# Antibody Fv design against an Enterobacter DUF1311 domain-containing protein

Target, whose residues are written without a prefix: MKVIYQKIYTIIESRNVPDVAKNFELAQKSWLVSRENWCDVQGFMIGSPMYSVFRMDMNISRVDDLNDLLDQIQN

Starting Fv, with heavy (H:) and light (L:) chains each numbered sequentially: VH: EVQLVESGGGLVQPGGSLRLSCAASGFTISDGPMHWVRKAPGKGLEWVARIDIGKGRTRYADSVKGRFTISADTSKNTAYLQMNSLRAEDTAVYYCSRLDFGPYGVKEYWGQGTLVTVSS VL: DIQMTQSPSSLSASVGDRVTITCRASQDVEDALAWYQEKPGKAPKLLIYSASFLESGVPSRFSGSRSGTDFTLTISSLQPEDFATYYCQQLLGRQDTFGQGTKVEIK

In silico complex, binder last:
């Protein structure tokens, strides 16, 4: 996830749009907090190993969304 | 009962085209990603393509980009792989597959495979 | 794109041996890694998901572990039915790339 985030951030920064770059950073930070909170709720409700599967599925989905964003901004 | 059935394999000349089908039963293909994976003679497994119908998203291996197109028809619960500009190195058994992550476990489904031979 | 470097490409072992196969990811894939067994003429079979969790019906002699970008499949006591080719696959990147495979043969 860090590599795809860094690629997108570098492109946004190179376009001299500092407010957009800040919002992208805040969006990713907020998503990481949300993931941890959701995983804590799921861990209480369903337990391991399903907690680990749920966390992994969230990460896969987020990286795929970030790859869509990368494709949009590279065009 | 979950089942994936590939069809449409055969012998084709280099530069030719072929369309593979993956008919699914026991689940709805739009609920998650579908994949194509191939195994060439004397080589390892190679991931080929993914479609996530619900998100309108496709992904391709670099080896097939621009030549292969993954698609689906939800009314037939079937995924497709359109293969154009075929090369000898595309000769393989082609599998469709699904790997579902859920709150109660992981479910894995594969078809039986369909052979594509690209030869003069 | 994320490359998976699997080693060794092949190995010979005896029944009862401890077998270790490794995959290294070119970038962090977190726990989004699966291990598969493939036998001639059959579709691959999932063994390990989320780096370390055993799929239902898979014998407990199979295990997976992660250290950063390094992943290990271990067979604690090799059985006759374990002669096969083994693959890792990462599931985090844009492409769902496999390792090159490890063929396990009887000595």
């Amino acid at each position: 996830m860090k590599v795809i985030y860094q690629k997108i951030y570098t492109i946004i920064e190179s376009r001299n749009v500092p407010d957009v770059a800040k919002n992208f950073e805040l969006a990713q930070k907020s998503w990481l907090v949300s993931r941890e909170n959701w995983c804590d709720v799921q861990g209480f409700m369903i337990g391991s190993p399903m907690y680990s599967v749920f966390r992994m599925d969230m990460n896969i989905s987020r990286v795929d969304d970030l790859n869509d964003l990368l494709d949009q901004i590279q065009n | 009962e979950v089942q994936l059935v590939e069809s449409g394999g055969g012998l084709v000349q280099p530069g030719g085209s072929l369309r593979l089908s993956c008919a699914a039963s026991g689940f709805t293909i739009s609920d998650g990603p579908m994949h194509w994976v191939r195994k060439a003679p004397g080589k390892g497994l190679e991931w080929v393509a993914r479609i996530d119908i619900g998100k309108g998203r496709t992904r391709y291996a670099d080896s097939v980009k621009g030549r292969f197109t993954i698609s689906a028809d939800t009314s037939k619960n079937t995924a497709y792989l359109q293969m154009n500009s075929l090369r000898a190195e595309d000769t393989a058994v082609y599998y469709c597959s699904r790997l579902d992550f859920g709150p109660y476990g992981v479910k894995e489904y594969w078809g039986q495979g369909t052979l594509v031979t690209v030869s003069s | 794109d994320i490359q998976m470097t699997q080693s060794p490409s092949s190995l010979s072992a005896s029944v009862g041996d401890r077998v270790t196969i490794t995959c290294r990811a070119s970038q962090d894939v977190e726990d989004a890694l699966a291990w598969y067994q493939e036998k001639p003429g059959k579709a691959p079979k999932l063994l390990i998901y989320s780096a370390s969790f055993l799929e239902s019906g898979v014998p407990s002699r199979f295990s997976g572990s992660r250290s950063g970008t390094d992943f290990t499949l271990t067979i604690s006591s090799l059985q006759p039915e374990d002669f096969a080719t083994y693959y890792c696959q990462q599931l985090l990147g844009r492409q769902d790339t496999f390792g090159q495979g490890t063929k396990v043969e009887i000595k």

All structures and binding effects here are computed, not measured.

1. The binder with L:Asp31 to Asn and L:Leu91 to Asp is predicted to underperform the parent, the best design so far, by a wide margin. No reliable complex emerges. In the parent, L:Asp31 (CDR-L1) grazes target Met56 and L:Leu91 (CDR-L3) grazes Ile60. A carboxylate may be costly beside these nonpolar side chains, though the two substitutions cannot be separated.

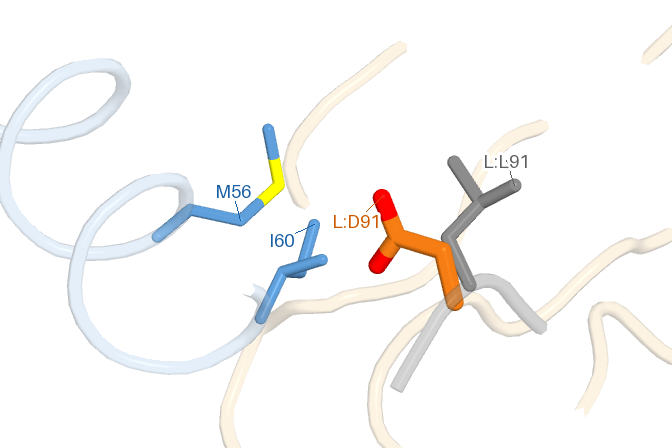
L:Leu91 to Asp overlaid on the parent's pose near Met56 and Ile60, with the old side chain gray, the new one orange and target residues blue. These views use one predicted model apiece and draw its polar contacts as dashes; the text follows the consensus of the predictions, so the two can differ.

2. Looking at H:Gly32 to Arg, L:Glu30 to Asp and L:Asp31 to Gln, the predicted binding verdict is favorable. H:Arg32 (CDR-H1) forms a salt bridge with Asp57, where glycine had no steady contact. In CDR-L1, the shorter L:Asp30 keeps the hydrogen bond to Asn59 and adds a salt bridge to Arg55, while L:Gln31 hydrogen-bonds to Ser52. The new charge pairs plausibly outweigh some lost light-chain packing on Met56 and Ile60. This candidate becomes the parent.

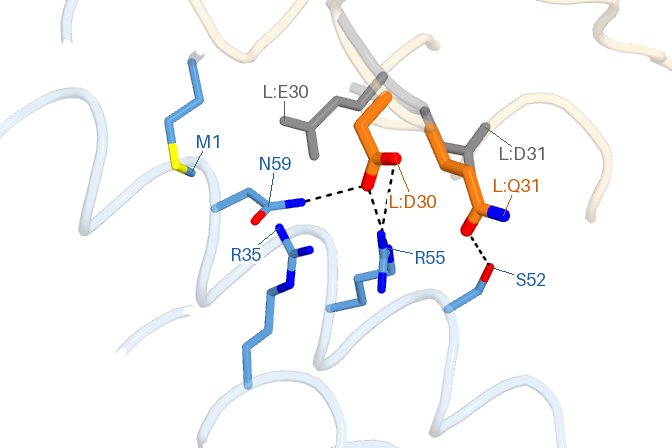
L:Glu30 to Asp and L:Asp31 to Gln, shown with target Ser52, Arg55 and Asn59.

3. With H:Arg50 to Lys, H:Arg57 to His and L:Leu92 to Gln, modelled binding comes out much weaker than for the parent. In CDR-H2, H:Lys50 still pairs with Asp64, but H:His57 trades salt bridges to Asp64, Asp65 and Asp68 for packing and a hydrogen bond to Asp68. H:Arg59 also loses its bridge to Asp64, and H:Asp52 sits close to that like charge. L:Gln92 hydrogen-bonds to Asn59 but gives up leucine's contact with Ile60. The combined disturbance around Asp64 may be responsible.

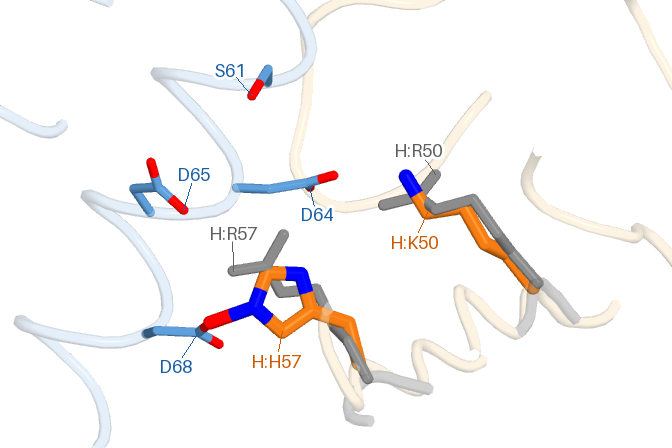
H:Arg57 to His and H:Arg50 to Lys, shown with target Asp64, Asp65 and Asp68.

4. Bearing H:Arg57 to Ile, H:Phe101 to Tyr and H:Gly102 to Ala, the binder is expected to bind the target far less strongly. H:Ile57 rests against Asp64 and Asp68 with no polar group to offer them. In CDR-H3, H:Phe101 had covered Val53, Met56 and Ile60, whereas tyrosine lies against Phe54 and hydrogen-bonds to Asp57, and H:Ala102 makes no lasting contact. Salt bridges from H:Arg59 to Asp68 and L:Asp30 to Arg55 also disappear. Both charge pairing and hydrophobic cover seem to suffer.

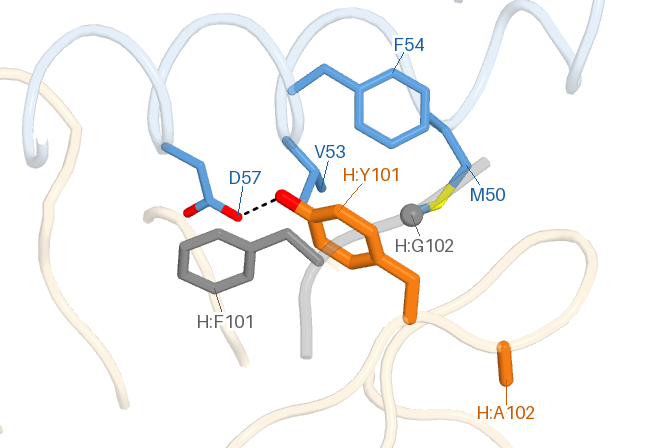
H:Phe101 to Tyr and H:Gly102 to Ala near target Val53, Phe54 and Asp57, with the parent overlaid on the new pose.

5. In silico, H:Gly102 to Arg, H:Gly105 to Tyr and L:Tyr49 to Asp should sharply lower affinity for the target. Neither large side chain finds a steady partner in place of the CDR-H3 glycines. The framework residue L:Tyr49 had packed against Pro49 and Val53, a nonpolar surface that aspartate leaves uncovered. H:Arg32 loses Asp57 and H:Phe101 loses Val53, which suggests that the heavy-chain loops shift.

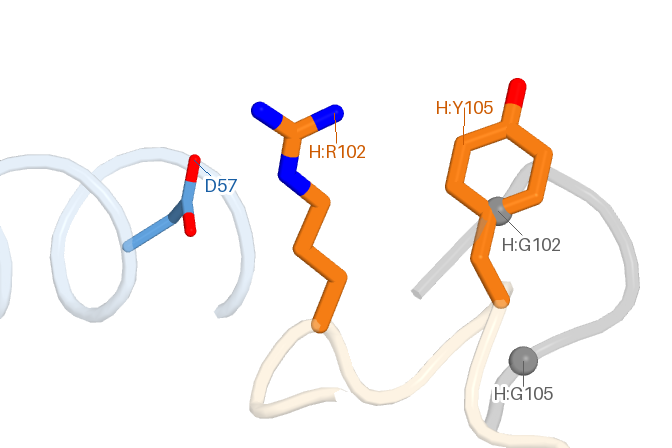
H:Gly105 to Tyr and H:Gly102 to Arg, shown with target Asp57 and the parent overlaid on the new pose.

6. The binder with H:Gly105 to Ser, H:Val106 to Pro and L:Leu91 to Phe roughly matches the parent in predicted binding. L:Phe91 packs against Met56 and Ile60, which leucine only brushed, and H:Pro103 gains Val53, Phe54 and Asp57. However, neither new CDR-H3 residue holds a contact, H:Phe101 leaves Val53 and Met56, and the H:Arg32 salt bridge breaks. Gains and losses appear to cancel, and the parent stays.

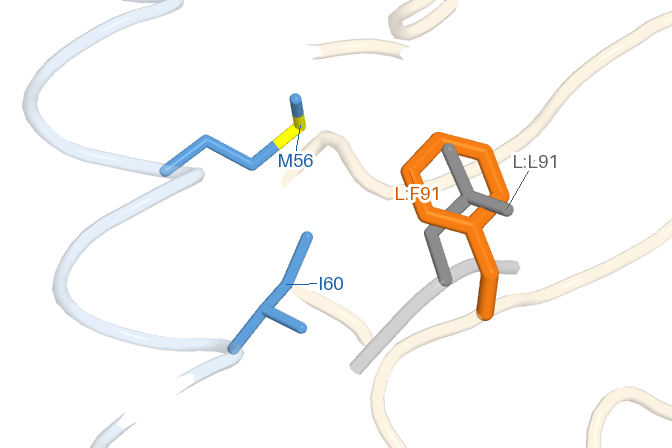
L:Leu91 to Phe, shown with target Met56 and Ile60.

7. Looking at L:Tyr49 to His, L:Ser50 to Arg and L:Phe53 to Trp, the computed binding verdict is unfavorable. L:His49 loses tyrosine's packing on Pro49 and Val53. In CDR-L2, L:Arg50 now lies across Val53 and Met56, and L:Trp53 touches Pro49 and Val53 instead of Pro49 and Ser52. H:Phe101 meanwhile loses Val53, Met56 and Asp57, so the bulkier loop may displace useful packing rather than add to it.

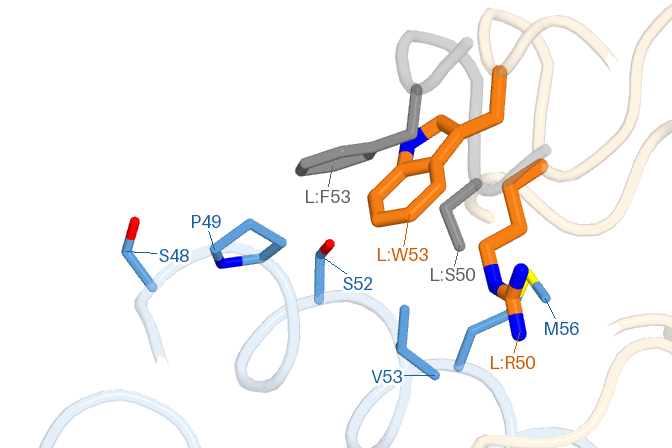
L:Phe53 to Trp and L:Ser50 to Arg, shown with target Pro49, Ser52, Val53 and Met56.

8. With H:Arg32 to Val, H:Pro103 to Phe and L:Asp30 to Gln, predicted binding comes out far weaker than for the parent. H:Phe103 reaches Ile46, Met50 and Phe54, a surface that proline at most skimmed. But H:Val32 cannot pair with Asp57, and L:Gln30 keeps the hydrogen bond to Asn59 without the bridge to Arg55. The extra nonpolar contact apparently fails to repay the loss of the charge pairs introduced in candidate 2.

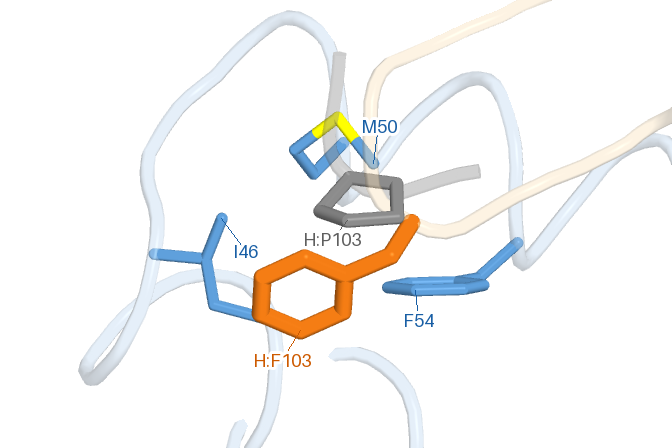
H:Pro103 to Phe, shown with target Ile46, Met50 and Phe54.

9. Bearing H:Arg50 to Met, L:Asp28 to Pro and L:Gln31 to Leu, the binder is predicted to bind much less strongly. The modelled pose is too uncertain to give contacts. Methionine cannot reproduce the salt bridge from H:Arg50 to Asp64, nor leucine the hydrogen bond from L:Gln31 to Ser52. L:Asp28 hardly meets Met1, but proline there could constrain CDR-L1.

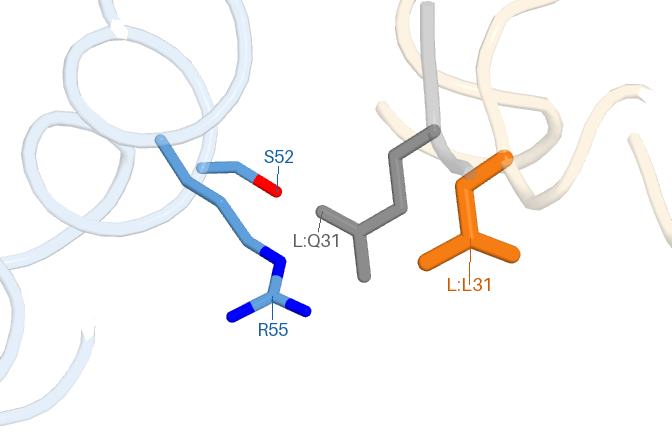
L:Gln31 to Leu overlaid on the parent's pose near target Ser52 and Arg55.

10. In silico, L:Ala32 to Val and L:Gln95 to His should raise affinity for the target. L:Ala32 (CDR-L1) packed only against Met56, while valine also reaches Ile60, as suits a slightly larger nonpolar side chain. L:Gln31 loses its bond to Ser52 and L:Leu92 its contact with Ile60. Neither residue at L:95 touches the target steadily, so valine is the likelier cause, although it is not tested alone. Both substitutions are carried forward.

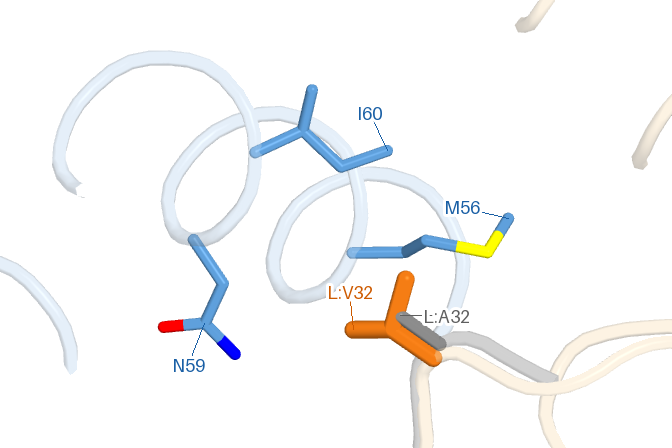
L:Ala32 to Val, shown with target Met56, Asn59 and Ile60.

11. The binder with H:Arg57 to Gly, L:Val32 to Arg and L:Gly93 to Asn is expected to underperform the parent badly. It has no dependable pose. Glycine removes the side chain facing Asp64, Asp65 and Asp68, and arginine brings a long, charged group to where valine fitted against Met56 and Ile60. L:Gly93 had only skirted Val63 and Asn67, so asparagine's role is unclear.

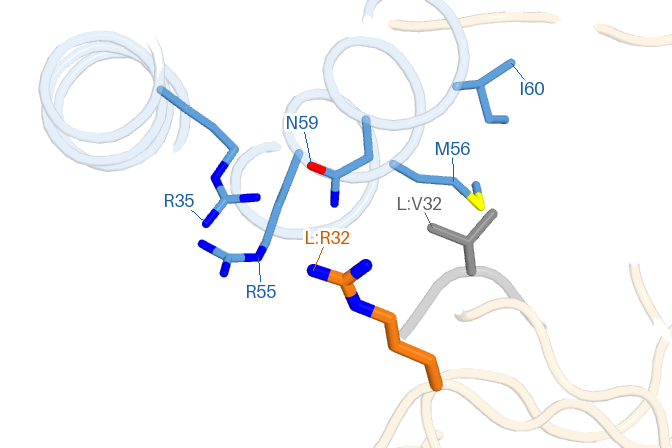
L:Val32 to Arg overlaid on the parent's pose near target Arg55, Met56 and Ile60.

12. Looking at H:Arg57 to Tyr and H:Arg59 to Ser, the predicted binding verdict is strongly unfavorable. The complex cannot be placed with confidence. In the parent, both arginines bridge to Asp64 and Asp68, H:Arg57 also pairs with Asp65, and H:Arg59 hydrogen-bonds to the Asp64 backbone. Removing both charges together probably leaves this acidic stretch of helix poorly complemented.

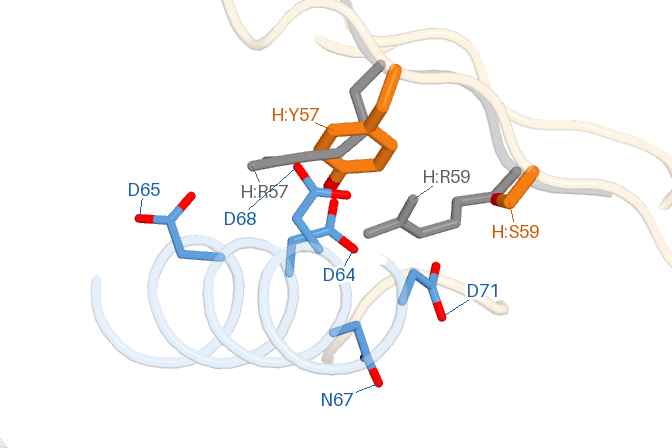
H:Arg57 to Tyr and H:Arg59 to Ser overlaid on the parent's pose near target Asp64, Asp65 and Asp68.

13. With H:Lys55 to His, H:Val106 to Phe and L:Arg94 to His, computed binding comes out much weaker than for the parent. Again no trustworthy pose results. H:Lys55 (CDR-H2) had engaged Ser61 and Asp65, and L:Arg94 (CDR-L3) Asn67 and Asp71. Histidine is shorter and mostly neutral, so it likely replaces neither salt bridge. Phenylalanine adds bulk where H:Val106 just brushed Val53 and Met56.

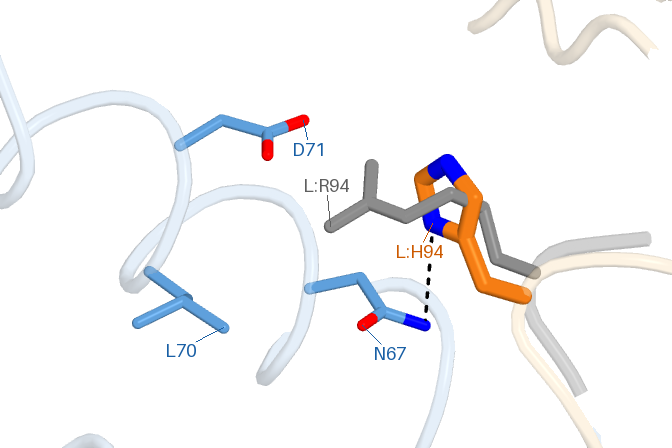
L:Arg94 to His overlaid on the parent's pose near target Asn67, Leu70 and Asp71.

14. Bearing H:Arg59 to Ile, H:Pro103 to Glu and L:Gln27 to Tyr, the binder is modelled to bind less strongly. H:Ile59 gives up all of arginine's bonds to Asp64 and Asp68. H:Glu103 only grazes Met50, and L:Tyr27 packs against Val3 as glutamine did. L:Arg94 gains a bridge to Asp68 but loses its hydrogen bond to Asn67, and H:Lys55 loses its bond to Ser61. As in candidate 12, the missing charge at H:59 is a plausible cause.

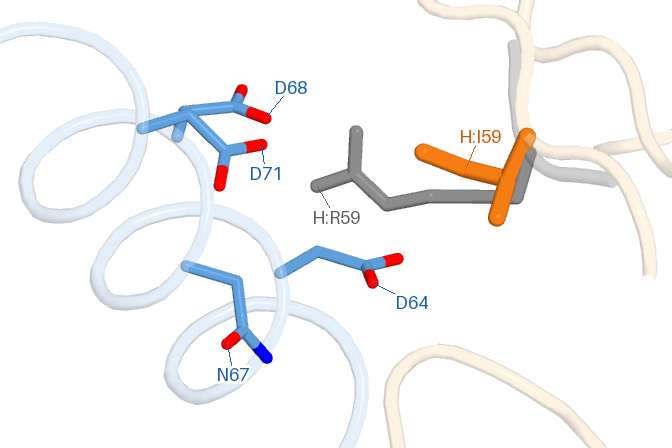
H:Arg59 to Ile, shown with target Asp64, Asp68 and Asp71.

15. In silico, H:Arg57 to Asn, H:Glu108 to Ala and L:Tyr49 to Trp should raise affinity for the target. H:Asn57 exchanges arginine's salt bridges for hydrogen bonds to Asp64 and Asp68. H:Lys55 picks up a bridge to Asp64, though H:Asp52 also sits near that acid. L:Trp49 packs against Pro49, Ser52 and Val53, where the parent's tyrosine made only glancing contact. H:Ala108 removes a negative charge without touching the target steadily. No substitution can be credited alone, but H:57 evidently need not be charged in this setting. This candidate becomes the parent.

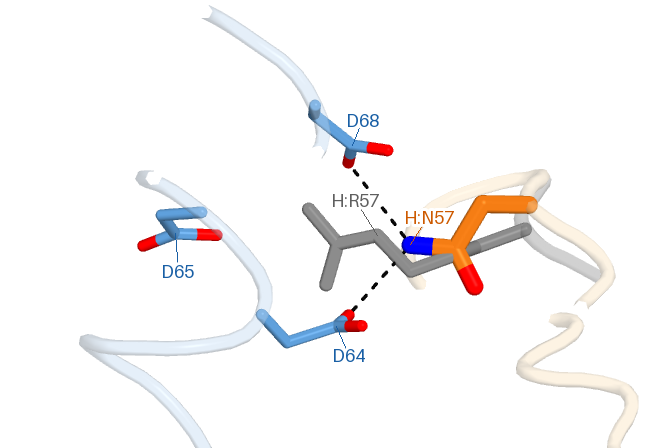
H:Arg57 to Asn, shown with target Asp64, Asp65 and Asp68.

16. The binder with H:Gly105 to Phe, H:Val106 to Pro and L:Phe53 to His is predicted to fall far short of the parent. H:Phe105 gains packing on Pro49 and Met50, and H:Pro106 on Val53. L:His53 keeps phenylalanine's contacts and adds a hydrogen bond to Ser52. H:Phe101 loses Val53 and Asp57, which hints at a rearranged CDR-H3, but the contacts do not explain so large a drop.

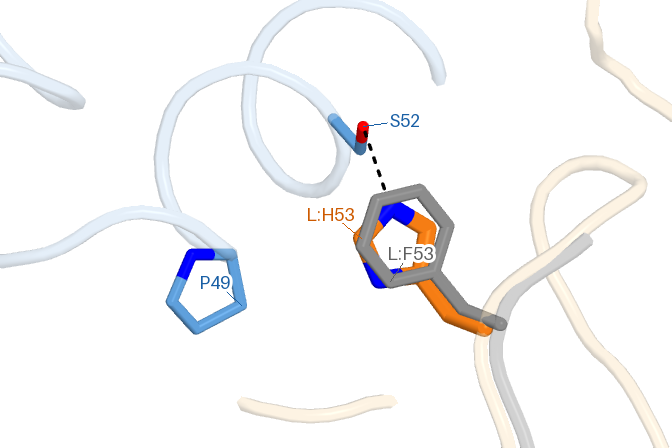
L:Phe53 to His, shown with target Pro49 and Ser52.

Candidate 15 is the best design overall, with a confidently modelled interface and predicted binding far stronger than the start. It carries the substitutions of candidates 2, 10 and 15.

Final sequence: VH: EVQLVESGGGLVQPGGSLRLSCAASGFTISDRPMHWVRKAPGKGLEWVARIDIGKGNTRYADSVKGRFTISADTSKNTAYLQMNSLRAEDTAVYYCSRLDFGPYGVKAYWGQGTLVTVSS VL: DIQMTQSPSSLSASVGDRVTITCRASQDVDQVLAWYQEKPGKAPKLLIWSASFLESGVPSRFSGSRSGTDFTLTISSLQPEDFATYYCQQLLGRHDTFGQGTKVEIK

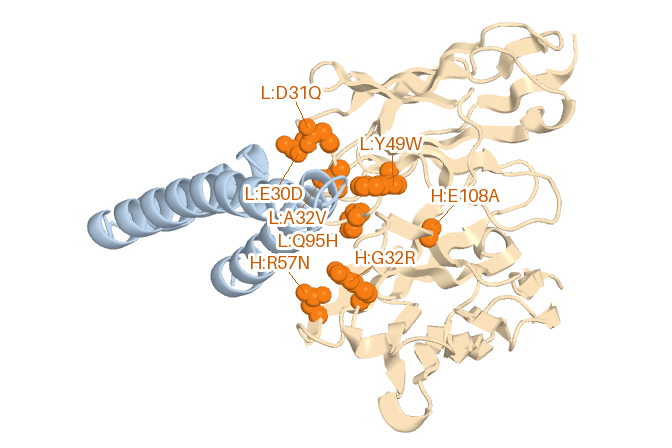
The final complex, with the target pale blue, the binder pale orange and side chains that differ from the start as orange spheres.

The predictions favor long, basic side chains facing the target's helical run of Asp64, Asp65, Asp68 and Asp71, supplied by H:Arg50, H:Lys55, H:Arg59 and L:Arg94. Among them, H:57 can be arginine or a hydrogen-bonding asparagine. H:Arg32 opposite Asp57 and L:Asp30 opposite Arg55 and Asn59 extend the charge matching.

On the nonpolar surface, the predictions favor H:Phe101 against Val53 and Met56, a compact L:Val32 against Met56 and Ile60, L:Leu92 against Val63, and aromatic L:Trp49 and L:Phe53 by the Pro49 loop. They disfavor combinations that remove several salt bridges without replacement, put charge against this hydrophobic surface, or swap the CDR-H3 glycines for bulky residues. Added packing tends not to pay when H:Phe101 loses its own. Since every candidate combines substitutions, these single-position preferences remain inferences.